# Changing a nanobody against a Sel1 repeat protein

The target is a Sel1 repeat family protein from Gammaproteobacteria, possibly one domain of it. Its site is a mostly helical, tyrosine-rich surface with an adjoining loop.

Target: MNQLNNTFSTWLHIAMLVTVSLSFTACVTTSPKMAEELQLGKRNFEAGYYKRAFQTLLPLAAAGKAEAEYAVGYMYYYGYGVAQDTDTGRFWINKAAEQKYPPAIKALQLMDQQANPAYRAKQQMELITPGVT

Starting nanobody: QVQLQESGGGLVQAGGSLRLSCAASGSIFRAFRAGWYRQAPGKQRELVAAITSNGKTNYANSVKGRFTISRDNAANTVYLQMNSLKPEDTAVYYCNVYRLMPFGDPANYWGQGTQVTVSS

In silico complex, binder last:
Amino acid sequence: MNQLNNTFSTWLHIAMLVTVSLSFTACVTTSPKMAEELQLGKRNFEAGYYKRAFQTLLPLAAAGKAEAEYAVGYMYYYGYGVAQDTDTGRFWINKAAEQKYPPAIKALQLMDQQANPAYRAKQQMELITPGVT
Amino acid sequence: QVQLQESGGGLVQAGGSLRLSCAASGSIFRAFRAGWYRQAPGKQRELVAAITSNGKTNYANSVKGRFTISRDNAANTVYLQMNSLKPEDTAVYYCNVYRLMPFGDPANYWGQGTQVTVSS
Repeated sequence: MNQLNNTFSTWLHIAMLVTVSLSFTACVTTSPKMAEELQLGKRNFEAGYYKRAFQTLLPLAAAGKAEAEYAVGYMYYYGYGVAQDTDTGRFWINKAAEQKYPPAIKALQLMDQQANPAYRAKQQMELITPGVT
Repeated sequence: QVQLQESGGGLVQAGGSLRLSCAASGSIFRAFRAGWYRQAPGKQRELVAAITSNGKTNYANSVKGRFTISRDNAANTVYLQMNSLKPEDTAVYYCNVYRLMPFGDPANYWGQGTQVTVSS
């Protein structure tokens, strides 16, 4: 019981530290254990067990797994399994995009094209390809 | 697959009004964000108006106060009410909808466009 609570708190602090060190690009290799936990988090999400999915995915995101960073960002952005916080959601999506995770890059492009129409539309003409990938 | 069909374009005199509609087929529309874009001949496409899934709107400065974006989730339709039209509003108007996905690429769809021509 105390081990799980301490592990959860530790992962939250690690996630904050990973955020501060955005200037470092590191490749995170996926262990078999991490791959299993990623699939469990995905299955729980797809089954509607959003809180369980969040609890499983958050430590993987804190460890730098790009797919989990993106999924956690999505969950914050829309309020699945966690209270909605769009700034935190965008922050995690940006973490995944910094690792070149394509869904996160595309998500940021779409979000930006509609946030500031005059300025973003001009900038995004070079970055956005309609209906692609 | 989601398909978008724009309608409501046409020829109108300056000062007039048009209402564009963008009907989506086969989609779970509630989660989508939507926008209207326009492209005049020889110009880059620009965002005109956008609406979030929960109804927050934003507008290009050139259309604020004249255009209103809205959505009807039950009808899977996004609207653009265009009042006080000016010749510089002449363009092809495109509808775009997108939604983020938790474990893969965002869904992103464009319509074919509808022509709006404003005569002086």

Numbering is sequential along each chain, without an antibody scheme. All structures and binding effects here are computed, not measured. Each variant is made from, and compared with, the parent: the best design so far.

## Variant 1

Problem: What do F32I in CDR1, T52S and K56S in CDR2, and M101R in CDR3 do together?

Solution: They are expected to enhance affinity, and this becomes the parent. The pose shifts. Binder Ile32 packs against target Tyr77, Leu110 and Met111, where Phe32 had no steady contact. Binder Ser52 and Ser56 touch little or nothing, and Arg101 keeps the backbone hydrogen bond to target Tyr70. Binder Arg30 gains hydrogen bonds to target Tyr78 and Tyr80. The new hydrophobic packing plausibly helps, but no change is isolated.

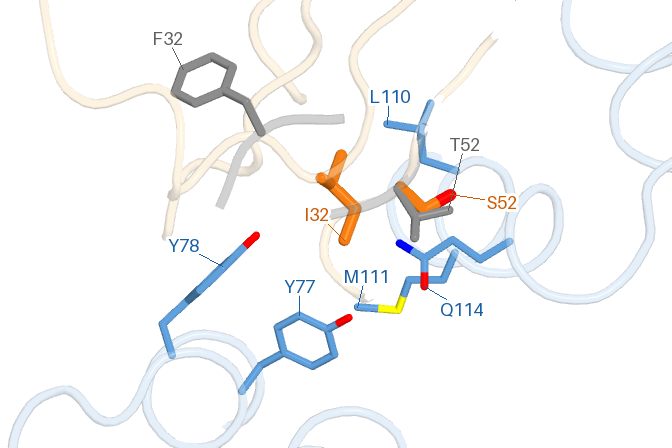
F32I and T52S near target Tyr77, Leu110 and Met111, with the old binder laid onto the new pose, old side chains gray, new ones orange and target residues blue. Each close-up shows one of several predicted models, with close polar atoms joined by dashes; a bond that most other predictions lack is treated as absent in the text.

## Variant 2

Problem: How does P102M in CDR3 fare?

Solution: Predicted affinity is about the same, so the parent stays. Methionine keeps proline's contacts with target Phe45 and Tyr74 and adds Ala71 and Met75, but binder Phe103 loses target Phe45. The gains and losses may cancel.

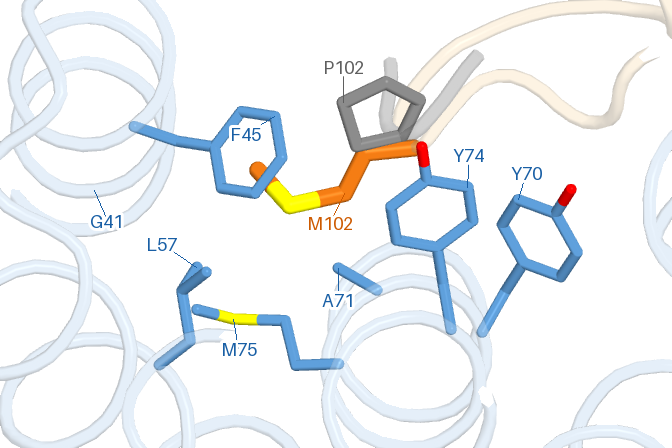
P102M among target Phe45, Ala71, Tyr74 and Met75.

## Variant 3

Problem: What follows from R30F in CDR1?

Solution: It is expected to reduce affinity and is dropped. Arginine hydrogen-bonds to target Tyr78 through its backbone and also bonds to Tyr80; phenylalanine only packs against Tyr78. Either the lost polar contacts or the accompanying pose shift could be responsible.

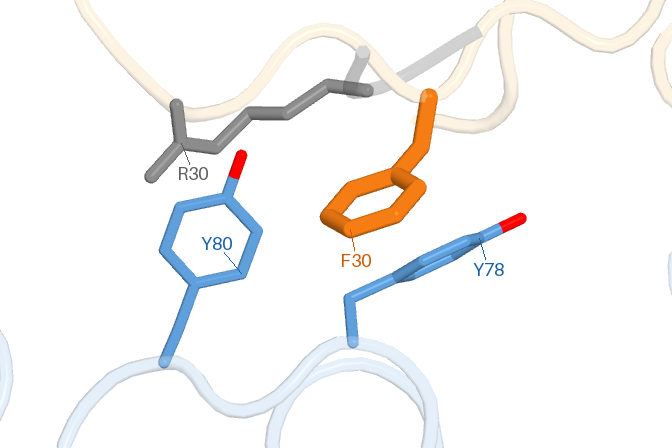
R30F beside target Tyr78 and Tyr80.

## Variant 4

Problem: What happens with S52P and S56G in CDR2 plus L100V and R101S in CDR3?

Solution: The set is expected to reduce affinity sharply and is discarded. No reliable binding arrangement emerges, so new contacts cannot be read. Valine may be too short to replace binder Leu100 against target Tyr74, Tyr78 and Ala107, but any of the changes could contribute.

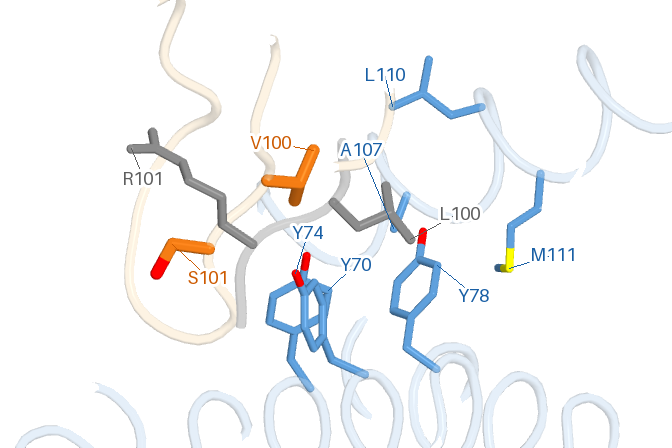
L100V and R101S with target Tyr70, Tyr74 and Tyr78.

## Variant 5

Problem: What is the effect of I32Q in CDR1?

Solution: Glutamine is expected to reduce affinity, so isoleucine stays. In a shifted pose it hydrogen-bonds to target Tyr78 and still meets Leu110, but loses Tyr77 and Met111. A polar amide seems a poor substitute for compact hydrocarbon on this greasy patch.

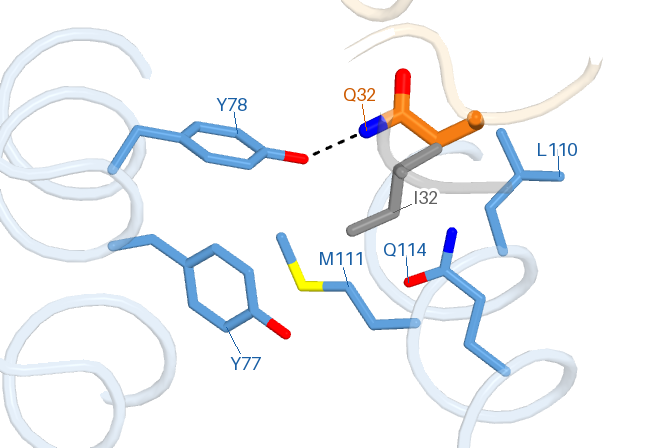
I32Q near target Tyr77, Tyr78, Leu110 and Met111.

## Variant 6

Problem: How does N58P in CDR2 compare?

Solution: Affinity is expected to hold steady, and the parent is kept. Asparagine only grazes target Arg120, and proline, in a shifted pose, only grazes Gln113, Arg120 and Gln123. The position appears to carry little in this parent.

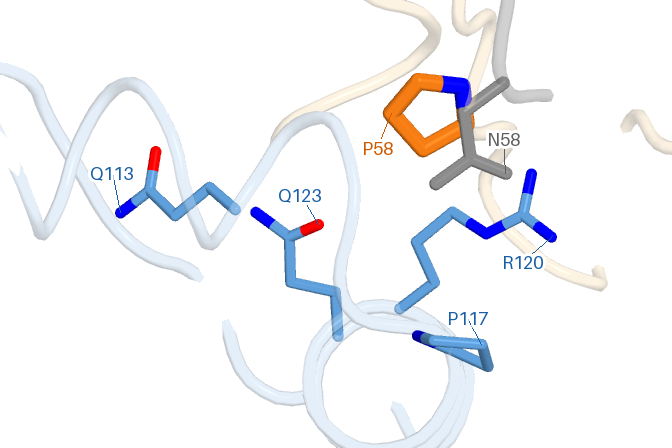
N58P near target Gln113, Arg120 and Gln123.

## Variant 7

Problem: What does R33G in CDR1 do?

Solution: It is expected to reduce affinity greatly and is rejected. Glycine removes a possible repulsion from target Arg120, but also the hydrogen bond to Gln113. The pose shifts, and binder Ile32 loses target Leu110 and Met111. Arginine may therefore help position its neighbour as well as make its own bond.

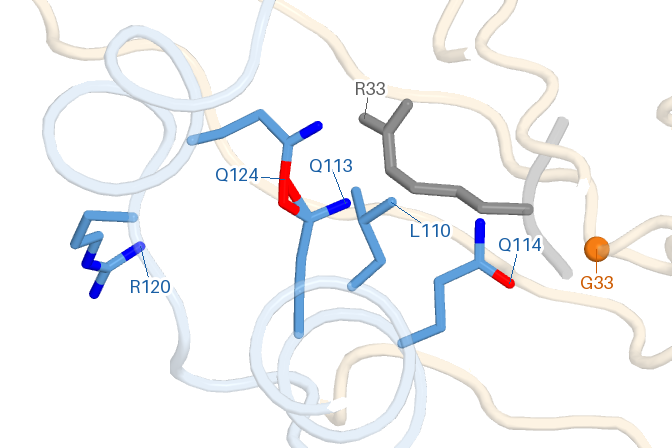
R33G with target Gln113, Gln114 and Arg120.

## Variant 8

Problem: What comes of S53D in CDR2?

Solution: Aspartate is expected to enhance affinity, giving a new parent. Serine scarcely reaches target Tyr77, whereas aspartate packs against it and forms a hydrogen bond. A carboxylate is a good acceptor for a tyrosine hydroxyl, which probably explains the gain. Binder Arg30 loses its bonds to target Tyr78 and Tyr80, so those appear dispensable here.

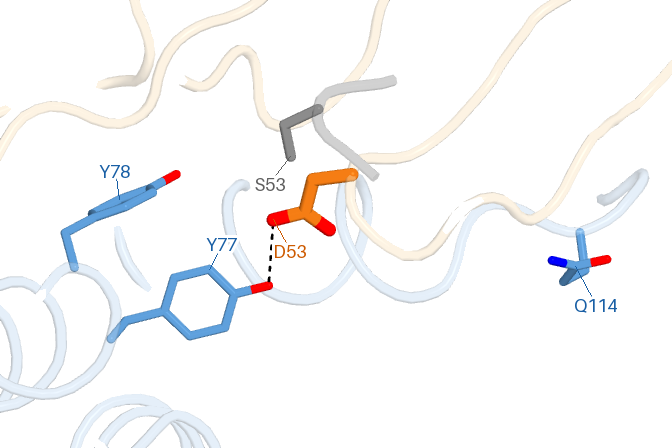
S53D beside target Tyr77 and Tyr78.

## Variant 9

Problem: How does T57L in CDR2 fare with L100V, P102M and G104N in CDR3?

Solution: Together they are expected to reduce affinity severely, and none is kept. The model cannot place the binder with confidence. P102M alone was tolerated in an earlier parent, and L100V recurs from variant 4, making valine a suspect without proving it the cause.

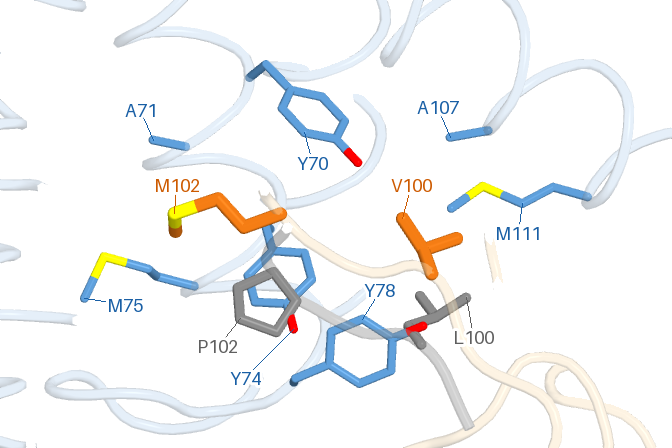
L100V and P102M with target Tyr74, Met75 and Tyr78.

## Variant 10

Problem: What is the result of S56R in CDR2?

Solution: No real difference in affinity is predicted, so serine remains. It brushes target Gln114, while arginine brushes Asp112 and Gln113. Arginine forms no salt bridge with that aspartate, so its charge apparently adds little.

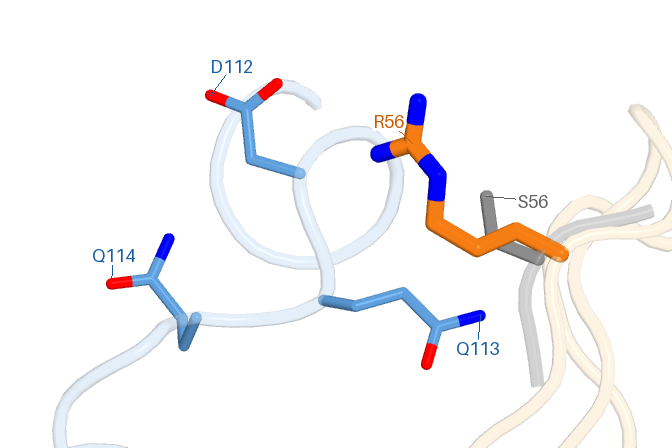
S56R near target Asp112, Gln113 and Gln114.

## Variant 11

Problem: What do I32Y in CDR1, N58V in CDR2, and R101D and P106L in CDR3 do together?

Solution: They are expected to reduce affinity substantially, and the parent stands. The pose shifts. Binder Tyr32 bonds to the backbone of target Leu110 but gives up Tyr77 and Met111, and binder Asp53 switches from target Tyr77 to Tyr78. Binder Val58 meets target Gln124, while binder Asp101 and Leu106 keep their predecessors' contacts. Tyrosine's bulk may displace the binder, though its share is not isolated.

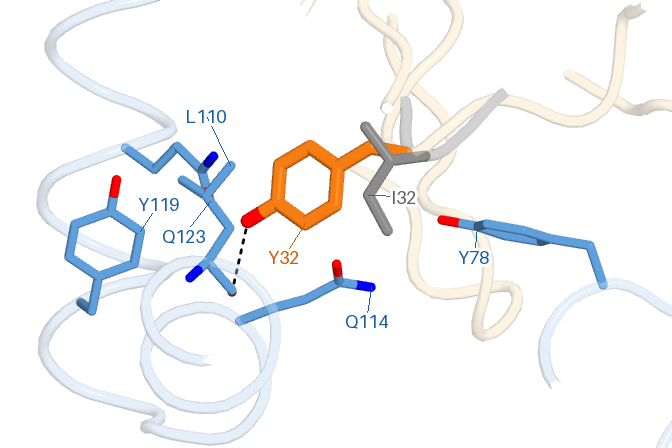
I32Y near target Tyr78, Leu110 and Gln114, with the old binder laid onto the new pose.

## Variant 12

Problem: What happens with D53E in CDR2 plus N96R, L100N and N108L in CDR3?

Solution: This combination is expected to reduce affinity and is set aside. Binder Glu53 keeps the bond to target Tyr77, binder Arg96 gains a salt bridge with target Glu126, and binder Leu108 makes no lasting contact. Binder Asn100 hydrogen-bonds to target Tyr70 and Tyr78 but loses Ala107, and the pose shifts. Burying an amide in place of leucine may cost more than the new bonds repay, though the cause is uncertain.

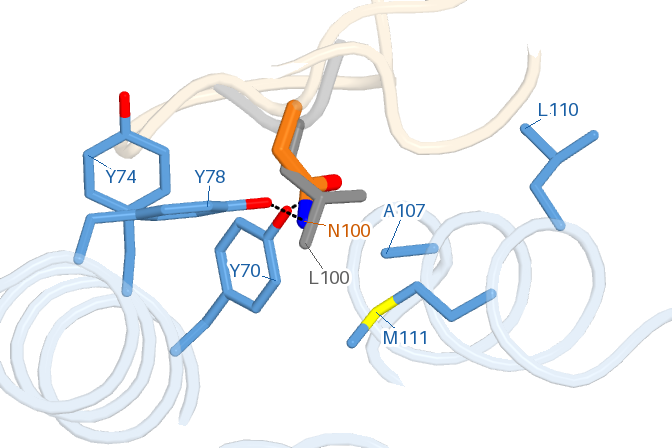
L100N among target Tyr70, Tyr74, Tyr78 and Ala107.

## Variant 13

Problem: How does G104Y in CDR3 compare?

Solution: Predicted affinity hardly moves, and glycine is retained. Glycine makes only glancing contacts, whereas tyrosine hydrogen-bonds to target Lys42 and Glu46 and packs against Lys42. Bonds to charged surface groups compete with water, which may explain why they bring no gain.

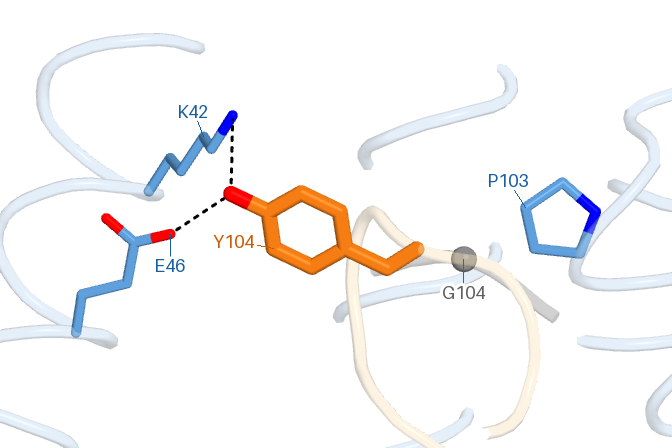
G104Y beside target Lys42 and Glu46.

## Variant 14

Problem: What follows from S52A in CDR2?

Solution: Alanine is expected to enhance affinity, and this variant becomes the parent. Serine only skims target Gln113; alanine packs against Gln114 and Ala115. Binder Arg33 also gains a bond to the backbone of target Gln114 and packs against Ala115 and Pro117. Removing the hydroxyl may let the target loop settle closer.

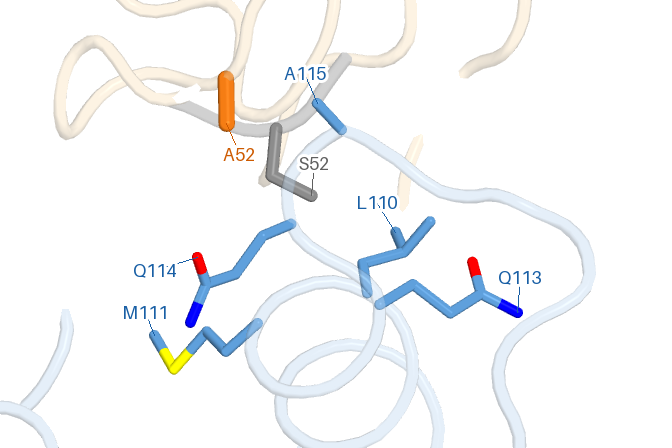
S52A near target Gln113, Gln114 and Ala115.

## Variant 15

Problem: What does F103P in CDR3 do?

Solution: Proline is expected to reduce affinity steeply and is not kept. Phenylalanine sits against target Lys42, Phe45, Leu57 and Ala71, while proline merely brushes Glu67 and Tyr101. The pose shifts, and binder Arg33 loses its newly gained loop contacts. The aromatic ring seems to be an anchor that proline cannot replace.

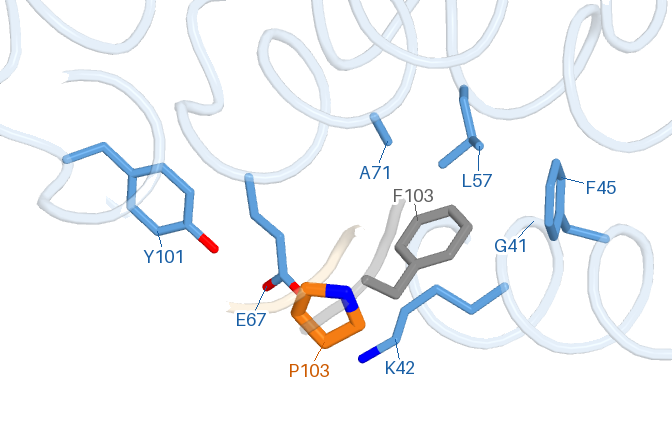
F103P with target Lys42, Phe45, Leu57 and Ala71.

## Variant 16

Problem: How does A50S in CDR2 fare with L100V, R101F and F103E in CDR3?

Solution: The set is expected to reduce affinity drastically and is dropped. No dependable pose is found. Glutamate would bring charge into the largely hydrophobic pocket of binder Phe103, and L100V appears again. Both are plausible causes, and neither is isolated.

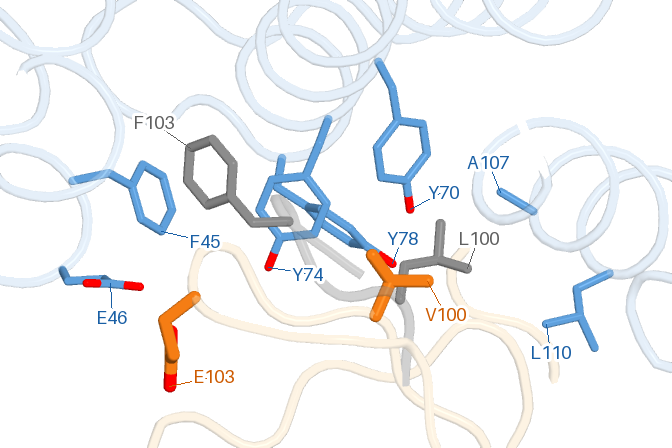
F103E and L100V near target Phe45, Tyr74 and Tyr78, with the variant laid onto the earlier design's pose.

## Variant 17

Problem: What is the effect of P106S in CDR3?

Solution: Serine is expected to reduce affinity, so proline stays. Proline packs against target Lys106 and Leu110, which serine hardly reaches. The pose shifts, and binder Arg33 loses contacts with target Gln114, Ala115 and Pro117. Proline probably supplies both nonpolar surface and loop rigidity.

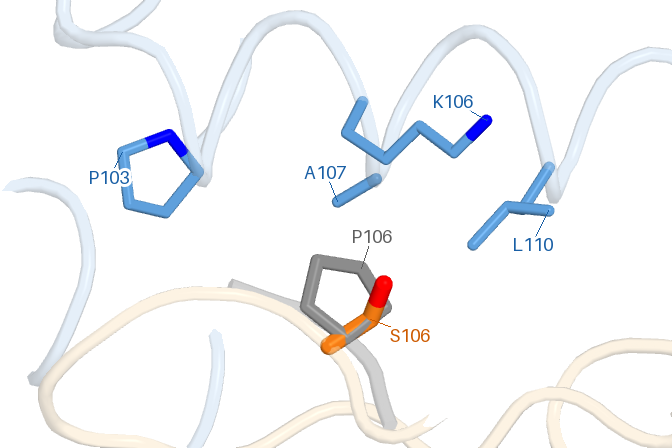
P106S beside target Lys106 and Leu110.

## Variant 18

Problem: What comes of L100F in CDR3?

Solution: It is expected to reduce affinity, and leucine is kept. Phenylalanine retains target Tyr74, Tyr78 and Ala107 and adds Tyr70, Tyr77, Ile93 and Met111. These contacts do not explain the decline; crowding is one possibility.

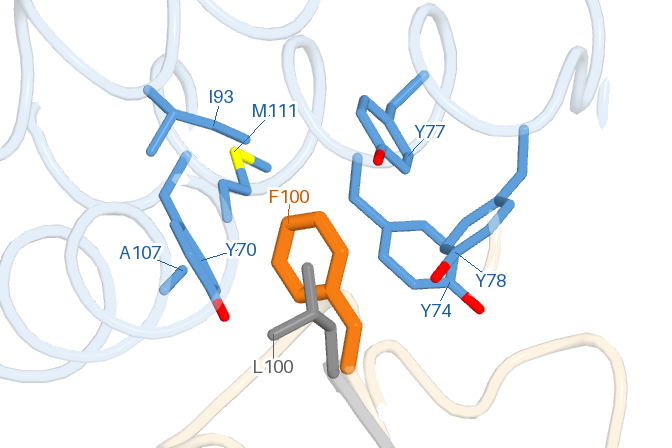
L100F among target Tyr70, Tyr74, Tyr77, Tyr78 and Ala107.

## The best design

Variant 14 is the best overall, carrying F32I, T52A, S53D, K56S and M101R. It is expected to enhance affinity greatly over the start, and its modelled interface is confident.

Final nanobody: QVQLQESGGGLVQAGGSLRLSCAASGSIFRAIRAGWYRQAPGKQRELVAAIADNGSTNYANSVKGRFTISRDNAANTVYLQMNSLKPEDTAVYYCNVYRLRPFGDPANYWGQGTQVTVSS

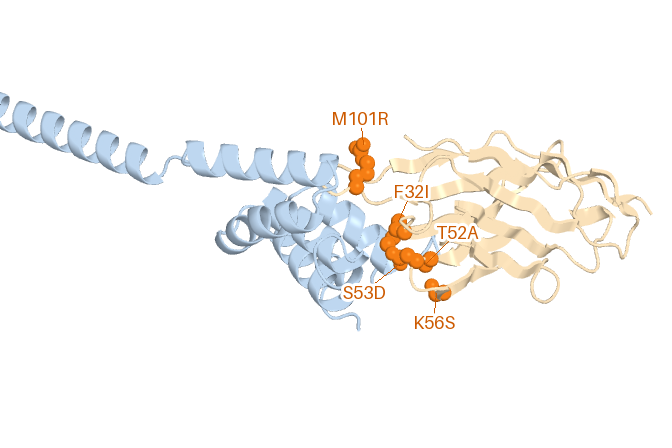
The whole final complex, with the target pale blue, the binder pale orange and side chains that differ from the start as orange spheres.

## What this target wants

The predictions favor hydrophobic anchors of the right size on the target's helices. Binder Phe103 fills the pocket by target Phe45 and Leu57, binder Leu100 meets target Tyr74 and Tyr78, and binder Ile32 and Pro106 cover target Leu110.

Around these, they favor binder Asp53 bonding to target Tyr77, and binder Arg33 with a small, nonpolar Ala52 against the target's Gln113–Pro117 stretch. Binder Arg30 fares better than phenylalanine. Binder positions 56, 58, 102 and 104 tolerate the single changes tried, without predicted gain.

The predictions argue against removing the Arg33 side chain or the Phe103 ring, placing glutamine at binder position 32 or serine at 106, and enlarging Leu100 to phenylalanine. Valine and asparagine at binder position 100 are suspect but appear only in combinations. Extra contacts alone do not ensure better predicted affinity.